The target, an MTH1187 family thiamine-binding protein: MTVVADLSIMPVGEGTSLSKYVKRAVEELKRFGLKVDVGAMSTSVEAETTEEIFKAFEKAKEALFEMGAKRVYMVIKIDERRDKPISIESKKSAVLK

The starting antibody Fv: VH: QVQLLESGAELARPGASVKLSCKASGYDFTNNDMQWVRQRPGQGLEWIGAINIFSDDKRYSQKFKGKATLTADTSSSTASMQLSSLASEDSAVYYCARLGFRKSYWGQGTSVTVSS VL: DIQMTQSPSSLSASLGGKVTITCKANQDIRQDIAWYQHKPGKGPRLLIYYASRLRSGISSRFSGSGSGRDYSFSISNLEPEDAATYYCLQGYRDALTFGGGTKLEIK

Predicted structure:
């Protein structure tokens, strides 16, 4: 893969129980076909292009509005490498050794 | 490489049930919905439903609610579809497929023949 | 379920010509539409995704366009191997929907 990205997504004004929204976002990312790794503070994904990342994250956002959210807040981080392959696993391995 | 290997052809009587399977390899089985599609002789492609392997959420075309039941077993990387109350119009080729952004992987198709 | 109306259901065209097939959704599908080629004895082949994106390895003779509810698919410089049935597939909502298909014959 050439892209690893990270998504933090939440509705604003929907109370304190947010796990159902995060679960729906993960469902949309997996339905889109991305490899997904759910972390404590955010969800990491792998893709071949940044276009895939933006399309998938947009679908996740729209799904939260369909669930009844009136406002959605997103934080996105993207790491693209064109000199060698990257993956969620390779990035984790690089810092855990 | 992604591979979807479907179970063999089925011959059934009206009113019976059959269970079709689709064994996946070459990717993280939880990474994409498994889709099911049929094609009756001389007809177009029909989407039956999908199962989200990650959440076990199941979605069905309205036409196939009550007809199809989707399941998955992550330990064997196998998705299954049970077709119930078979009738002659259920005679078709049934595909499992992995569909998504730029992705299109299809099983070889399983023929189901329902005859009196 | 989102309804997809594909037109025409069949058509014949000459080698080297151009054909256009349309799909109309009953609601906005935000360009979440793909175009497939299906030949007897083979699995469906993805040509165009997200309305206009050409899949890697597919000839640029194939193209797609559209937005909202209205989408088009075209094949230019027709070749004998283009004889097939073509389908649109929408993926915007929870349920996917194929168009009814267009059988293309090359005369």

The site spans a helix bearing Glu27, Lys30, Arg31 and Phe32, the adjoining loop and strand through Val36, and a second helix bearing Glu51, Glu52, Lys55 and Lys59. Target residues have no prefix; H: and L: mark the antibody's heavy and light chains, each numbered sequentially.

All structures and binding outcomes here are computed, not measured. Each trial alters the reference, meaning the best design so far.

## Trial 1

Tyrosine in place of H:Asn31, with tryptophan in place of H:Phe101, is predicted to make binding far inferior to that of the starting reference. H:Asn31 hydrogen-bonds to the Gly33 backbone, while H:Phe101 pairs backbones with Phe32 and lies against Phe32, Glu51, Glu52 and Lys55. The larger rings may crowd these spots, but the variant cannot be placed reliably, and neither change can be singled out.

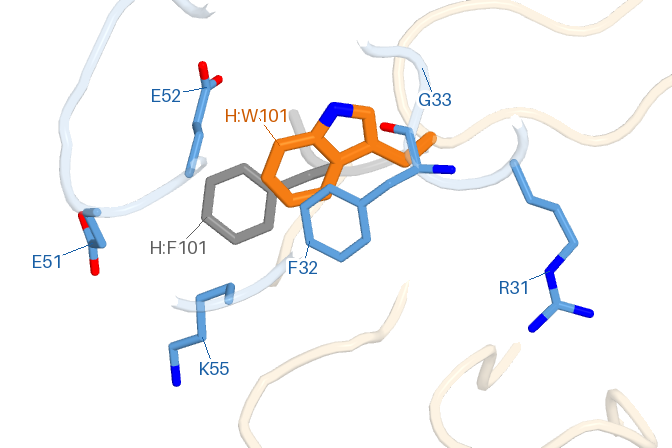
Tryptophan (orange) in place of H:Phe101 (gray), with target residues including Phe32, Glu52 and Lys55 in blue. Dashes in these pictures mark polar contacts in a single prediction; the text counts only contacts that most of the models share.

## Trial 2

With valine in place of H:Phe54 and glutamine in place of H:Phe101, predicted recognition is far poorer. In the reference, H:Phe54 rests against Val26 and Lys30. Removing both rings plausibly costs nonpolar packing, though no dependable model of the complex emerges.

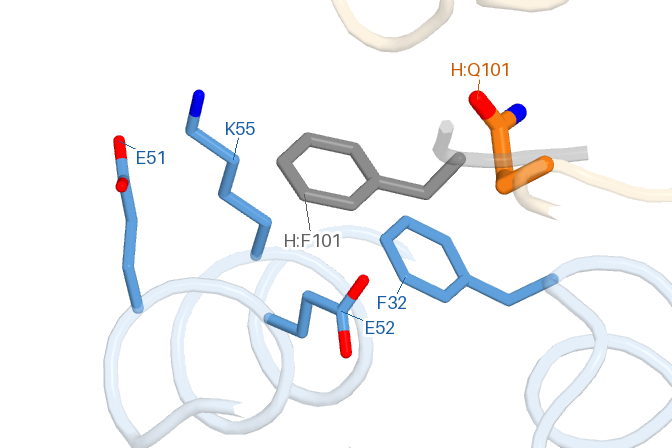
Glutamine in place of H:Phe101, with Phe32, Glu51, Glu52 and Lys55.

## Trial 3

Benchmarked against the reference, tyrosine in place of H:Phe54 ranks about equally for predicted binding. The packing against Val26 and Lys30 disappears, and the tyrosine finds no consistent partner, so the contacts do not explain the tie. Phenylalanine stays.

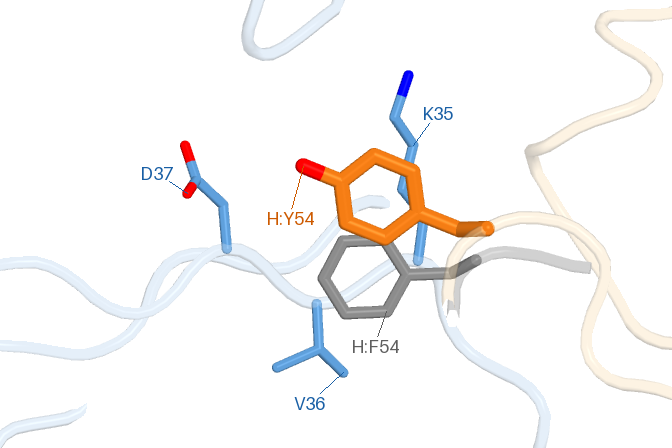
Tyrosine in place of H:Phe54, with the old binder overlaid on the new pose and Lys35, Val36 and Asp37 shown.

## Trial 4

Glutamine in place of H:Asn31 is expected to make binding superior to that of the reference. Asparagine bonds to the Gly33 backbone; glutamine, one methylene longer, lies along Lys35 and bonds to the Val36 backbone. Reaching the strand with an amide probably accounts for the gain. This variant becomes the reference.

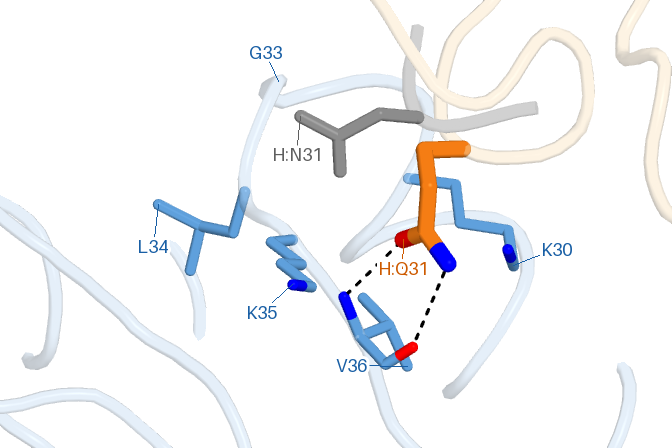
Glutamine in place of H:Asn31, with Gly33, Lys35 and Val36.

## Trial 5

With aspartate in place of H:Gln31, glycine in place of H:Asn32 and lysine in place of L:Arg53, modelled recognition is poorer. The original residues bond to the backbone at Val36, Lys30 and Gly33 and form a salt bridge with Glu51. Shorter side chains might miss these partners, but the variant's position is too uncertain to tell.

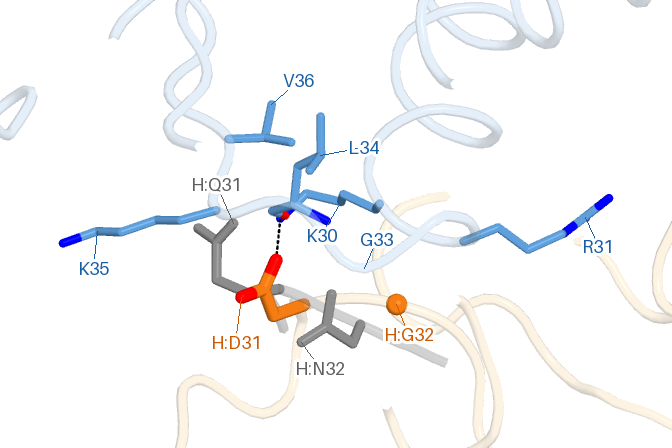
Aspartate in place of H:Gln31 and glycine in place of H:Asn32, with Lys30, Gly33 and Val36.

## Trial 6

Compared with the reference, tyrosine in place of H:Phe101 ranks about level for computed binding. It keeps the backbone bond to Phe32 and the packing against Phe32, Glu52 and Lys55. The shared ring apparently does the work, with the hydroxyl adding little. The reference is unchanged.

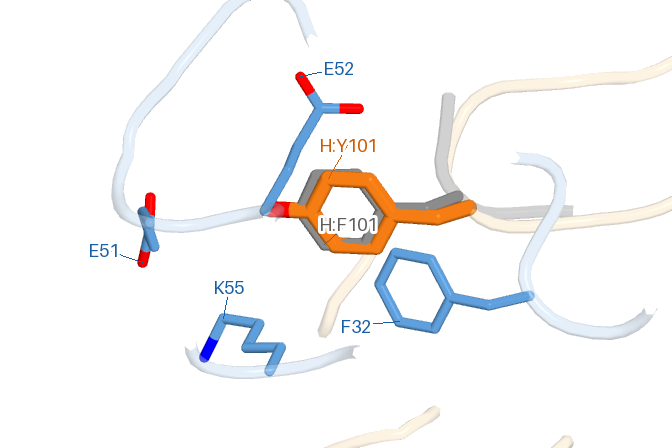
Tyrosine in place of H:Phe101, with Phe32, Glu52 and Lys55.

## Trial 7

Isoleucine in place of H:Asp57, with threonine in place of L:Asp32, gives a far inferior binder in the prediction. The aspartates form salt bridges with Arg31 and Lys59, respectively, which neutral side chains cannot replace. Without a trustworthy pose or separate variants, the cost of each change is unknown.

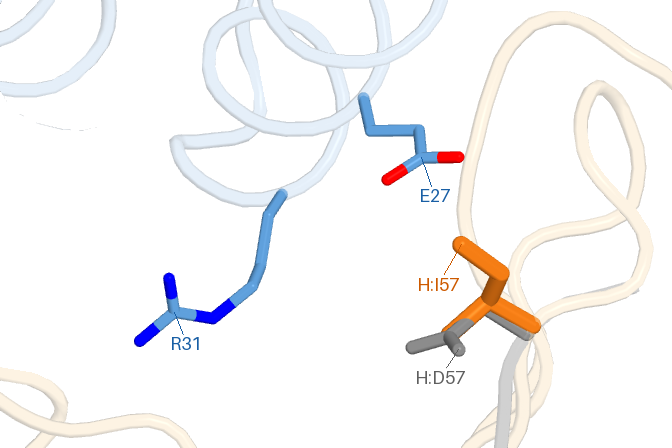
Isoleucine in place of H:Asp57, with Glu27 and Arg31.

## Trial 8

With valine in place of H:Phe54 and serine in place of H:Phe101, expected recognition is far poorer. The model settles on no clear arrangement. As in trial 2, both rings are gone, and serine seems too small to cover Phe32, Glu52 and Lys55.

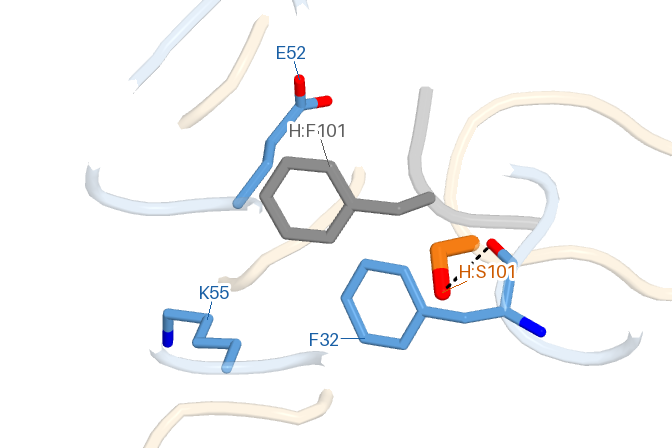
Serine in place of H:Phe101, with Phe32, Glu52 and Lys55.

## Trial 9

A variant with asparagine in place of H:Ser55, glutamate in place of H:Asp57 and phenylalanine in place of L:Tyr92 ranks far below the reference for predicted binding. H:Ser55 hydrogen-bonds to Glu27, H:Asp57 sits near that same acid, and the L:Tyr92 backbone bonds to Lys59. Crowding or repulsion around Glu27 is possible, but the new contacts cannot be established.

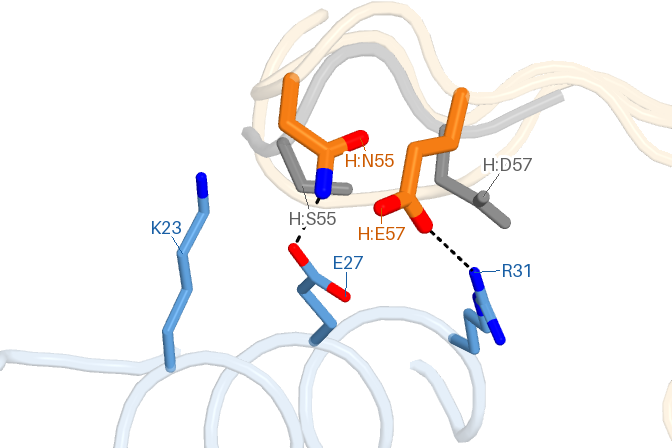
Glutamate in place of H:Asp57 and asparagine in place of H:Ser55, with Lys23, Glu27 and Arg31.

## Trial 10

Serine in place of H:Asp57, lysine in place of H:Arg102 and asparagine in place of L:Gly91 together make predicted binding superior. All three enter the reference.

H:Ser57 gives up the Arg31 salt bridge but turns a like-charge encounter with Glu27 into a hydrogen bond, and H:Arg59 now pairs with Glu27 too. H:Lys102 shifts a salt bridge from Glu52 to Glu48. L:Asn91 makes a backbone bond to Lys59, which the glycine only grazes in the outgoing reference. Relief of repulsion is a plausible reason, although no change is isolated.

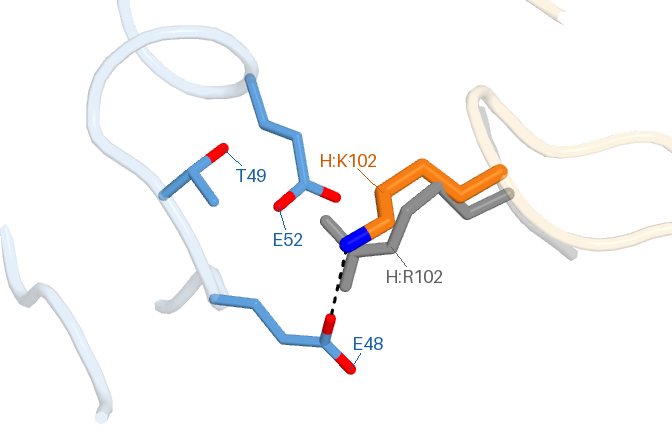
Lysine in place of H:Arg102, with Glu48, Thr49 and Glu52.

## Trial 11

With aspartate in place of H:Phe54 and phenylalanine in place of H:Leu99, computed recognition is poorer. H:Phe54 now covers Lys23, Val26, Glu27 and Lys30; aspartate keeps only Lys30, adding a salt bridge. Either residue at H:99 makes scant contact. The new charge pair may not repay the lost packing, though the second change could also contribute.

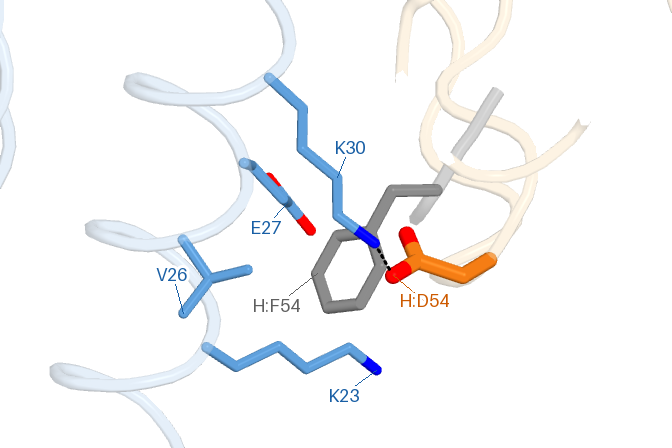
Aspartate in place of H:Phe54, with Lys23, Val26, Glu27 and Lys30.

## Trial 12

Set against the reference, tyrosine in place of L:Arg53 ranks lower for modelled binding. Both side chains lean on Glu51, but a salt bridge becomes a neutral hydrogen bond. Some heavy-chain contacts also rearrange, yet the simplest inference is that Glu51 prefers a positive partner.

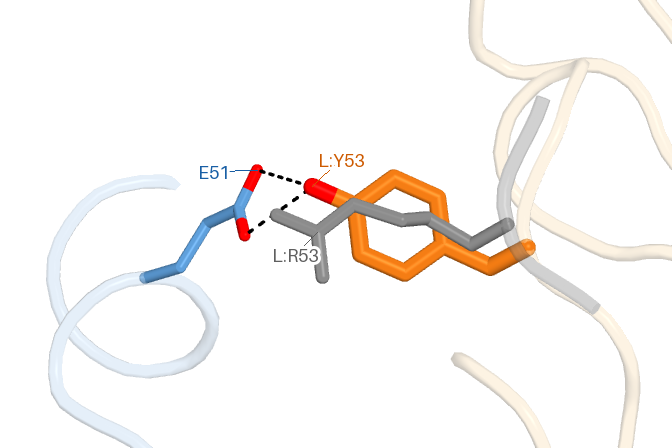
Tyrosine in place of L:Arg53, with Glu51.

## Trial 13

Serine in place of H:Asn32, with methionine in place of H:Asn52, is predicted to yield a superior binder. Both are carried forward.

Serine surrenders hydrogen bonds to the backbone of Lys30, Arg31 and Gly33, and neighbouring H:Asp33 loses its hold on Arg31. Methionine trades a bond to the Glu27 backbone for packing across Glu27, Lys30 and Arg31, while H:Lys102 adds a bridge to Glu52. Charged side chains have nonpolar stems, and covering them with flexible methionine may outweigh the lost polar contacts.

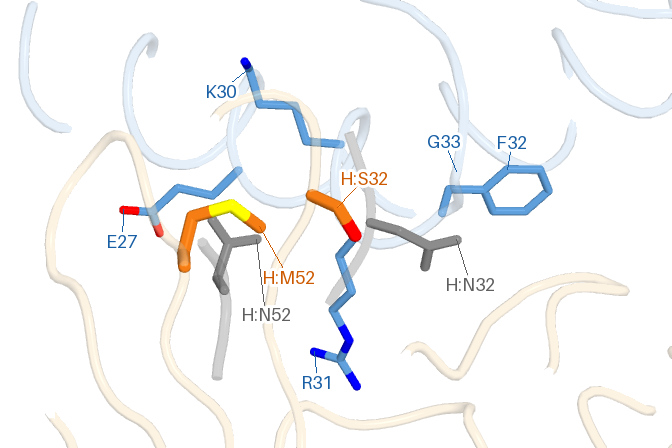
Methionine in place of H:Asn52 and serine in place of H:Asn32, with Glu27, Lys30 and Arg31.

## Trial 14

With proline in place of L:Ala95, predicted recognition is better, making this the reference. Alanine only brushes Arg31 and proline has no persistent contact, so the effect is probably indirect, perhaps through a stiffer loop. H:Asp33 regains its Arg31 salt bridge and H:Ser57 bonds to Glu27, while the light chain loses some contacts with Arg31 and Arg24.

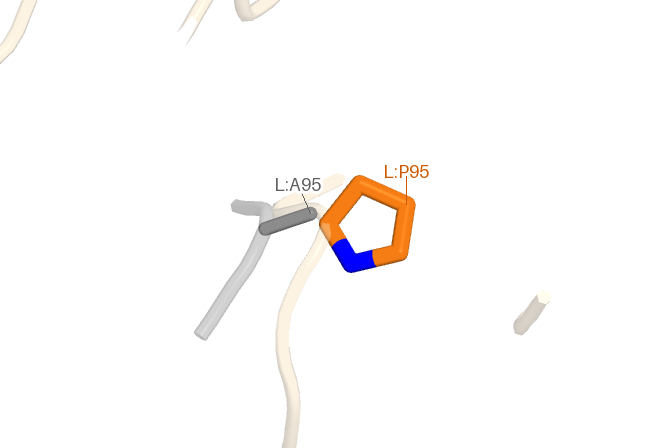
Proline in place of L:Ala95, with no target residue near enough to show.

## Trial 15

A variant with arginine in place of H:Ser55 and glutamine in place of L:Tyr92 ranks far lower than the reference for expected binding. Arginine loses serine's hydrogen bond to Glu27 and brings positive charge beside Lys23, whereas L:Gln92 preserves the backbone bond to Lys59. This points to the arginine without proving it responsible. Neither change is kept.

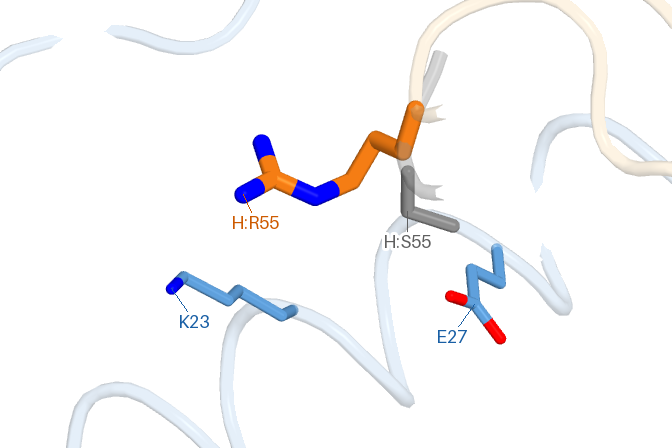
Arginine in place of H:Ser55, with Lys23 and Glu27.

## The resulting design

The best design comes from trial 14 and is predicted to bind far better than the start: VH: QVQLLESGAELARPGASVKLSCKASGYDFTQSDMQWVRQRPGQGLEWIGAIMIFSDSKRYSQKFKGKATLTADTSSSTASMQLSSLASEDSAVYYCARLGFKKSYWGQGTSVTVSS VL: DIQMTQSPSSLSASLGGKVTITCKANQDIRQDIAWYQHKPGKGPRLLIYYASRLRSGISSRFSGSGSGRDYSFSISNLEPEDAATYYCLQNYRDPLTFGGGTKLEIK

It carries H:Gln31, H:Ser32, H:Met52, H:Ser57, H:Lys102, L:Asn91 and L:Pro95.

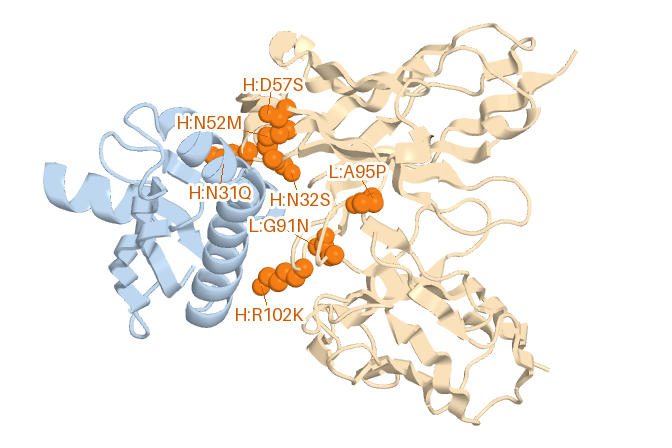
The final complex, with the target pale blue, the binder pale orange and side chains that differ from the start as orange spheres.

The predictions favor nonpolar cover on the helices: phenylalanine or tyrosine at H:101, with H:Met52 and H:Phe54 over the surface around Glu27 and Lys30. They favor small hydrogen-bonding residues at H:55 and H:57 beside Glu27, glutamine at H:31 to reach the Val36 backbone, and proline at L:95 as likely indirect support.

Complementary charges complete the modelled interface: H:Lys102 meets Glu48 and Glu52, L:Arg53 meets Glu51, L:Asp32 meets Lys59, and H:Asp33 and L:Asp94 meet Arg31. The predictions argue against trading away the charge at L:53. Less certainly, because these changes come in combinations, they discourage removing the rings at H:54 and H:101, enlarging H:101 to tryptophan, or placing a bulky positive residue beside Lys23.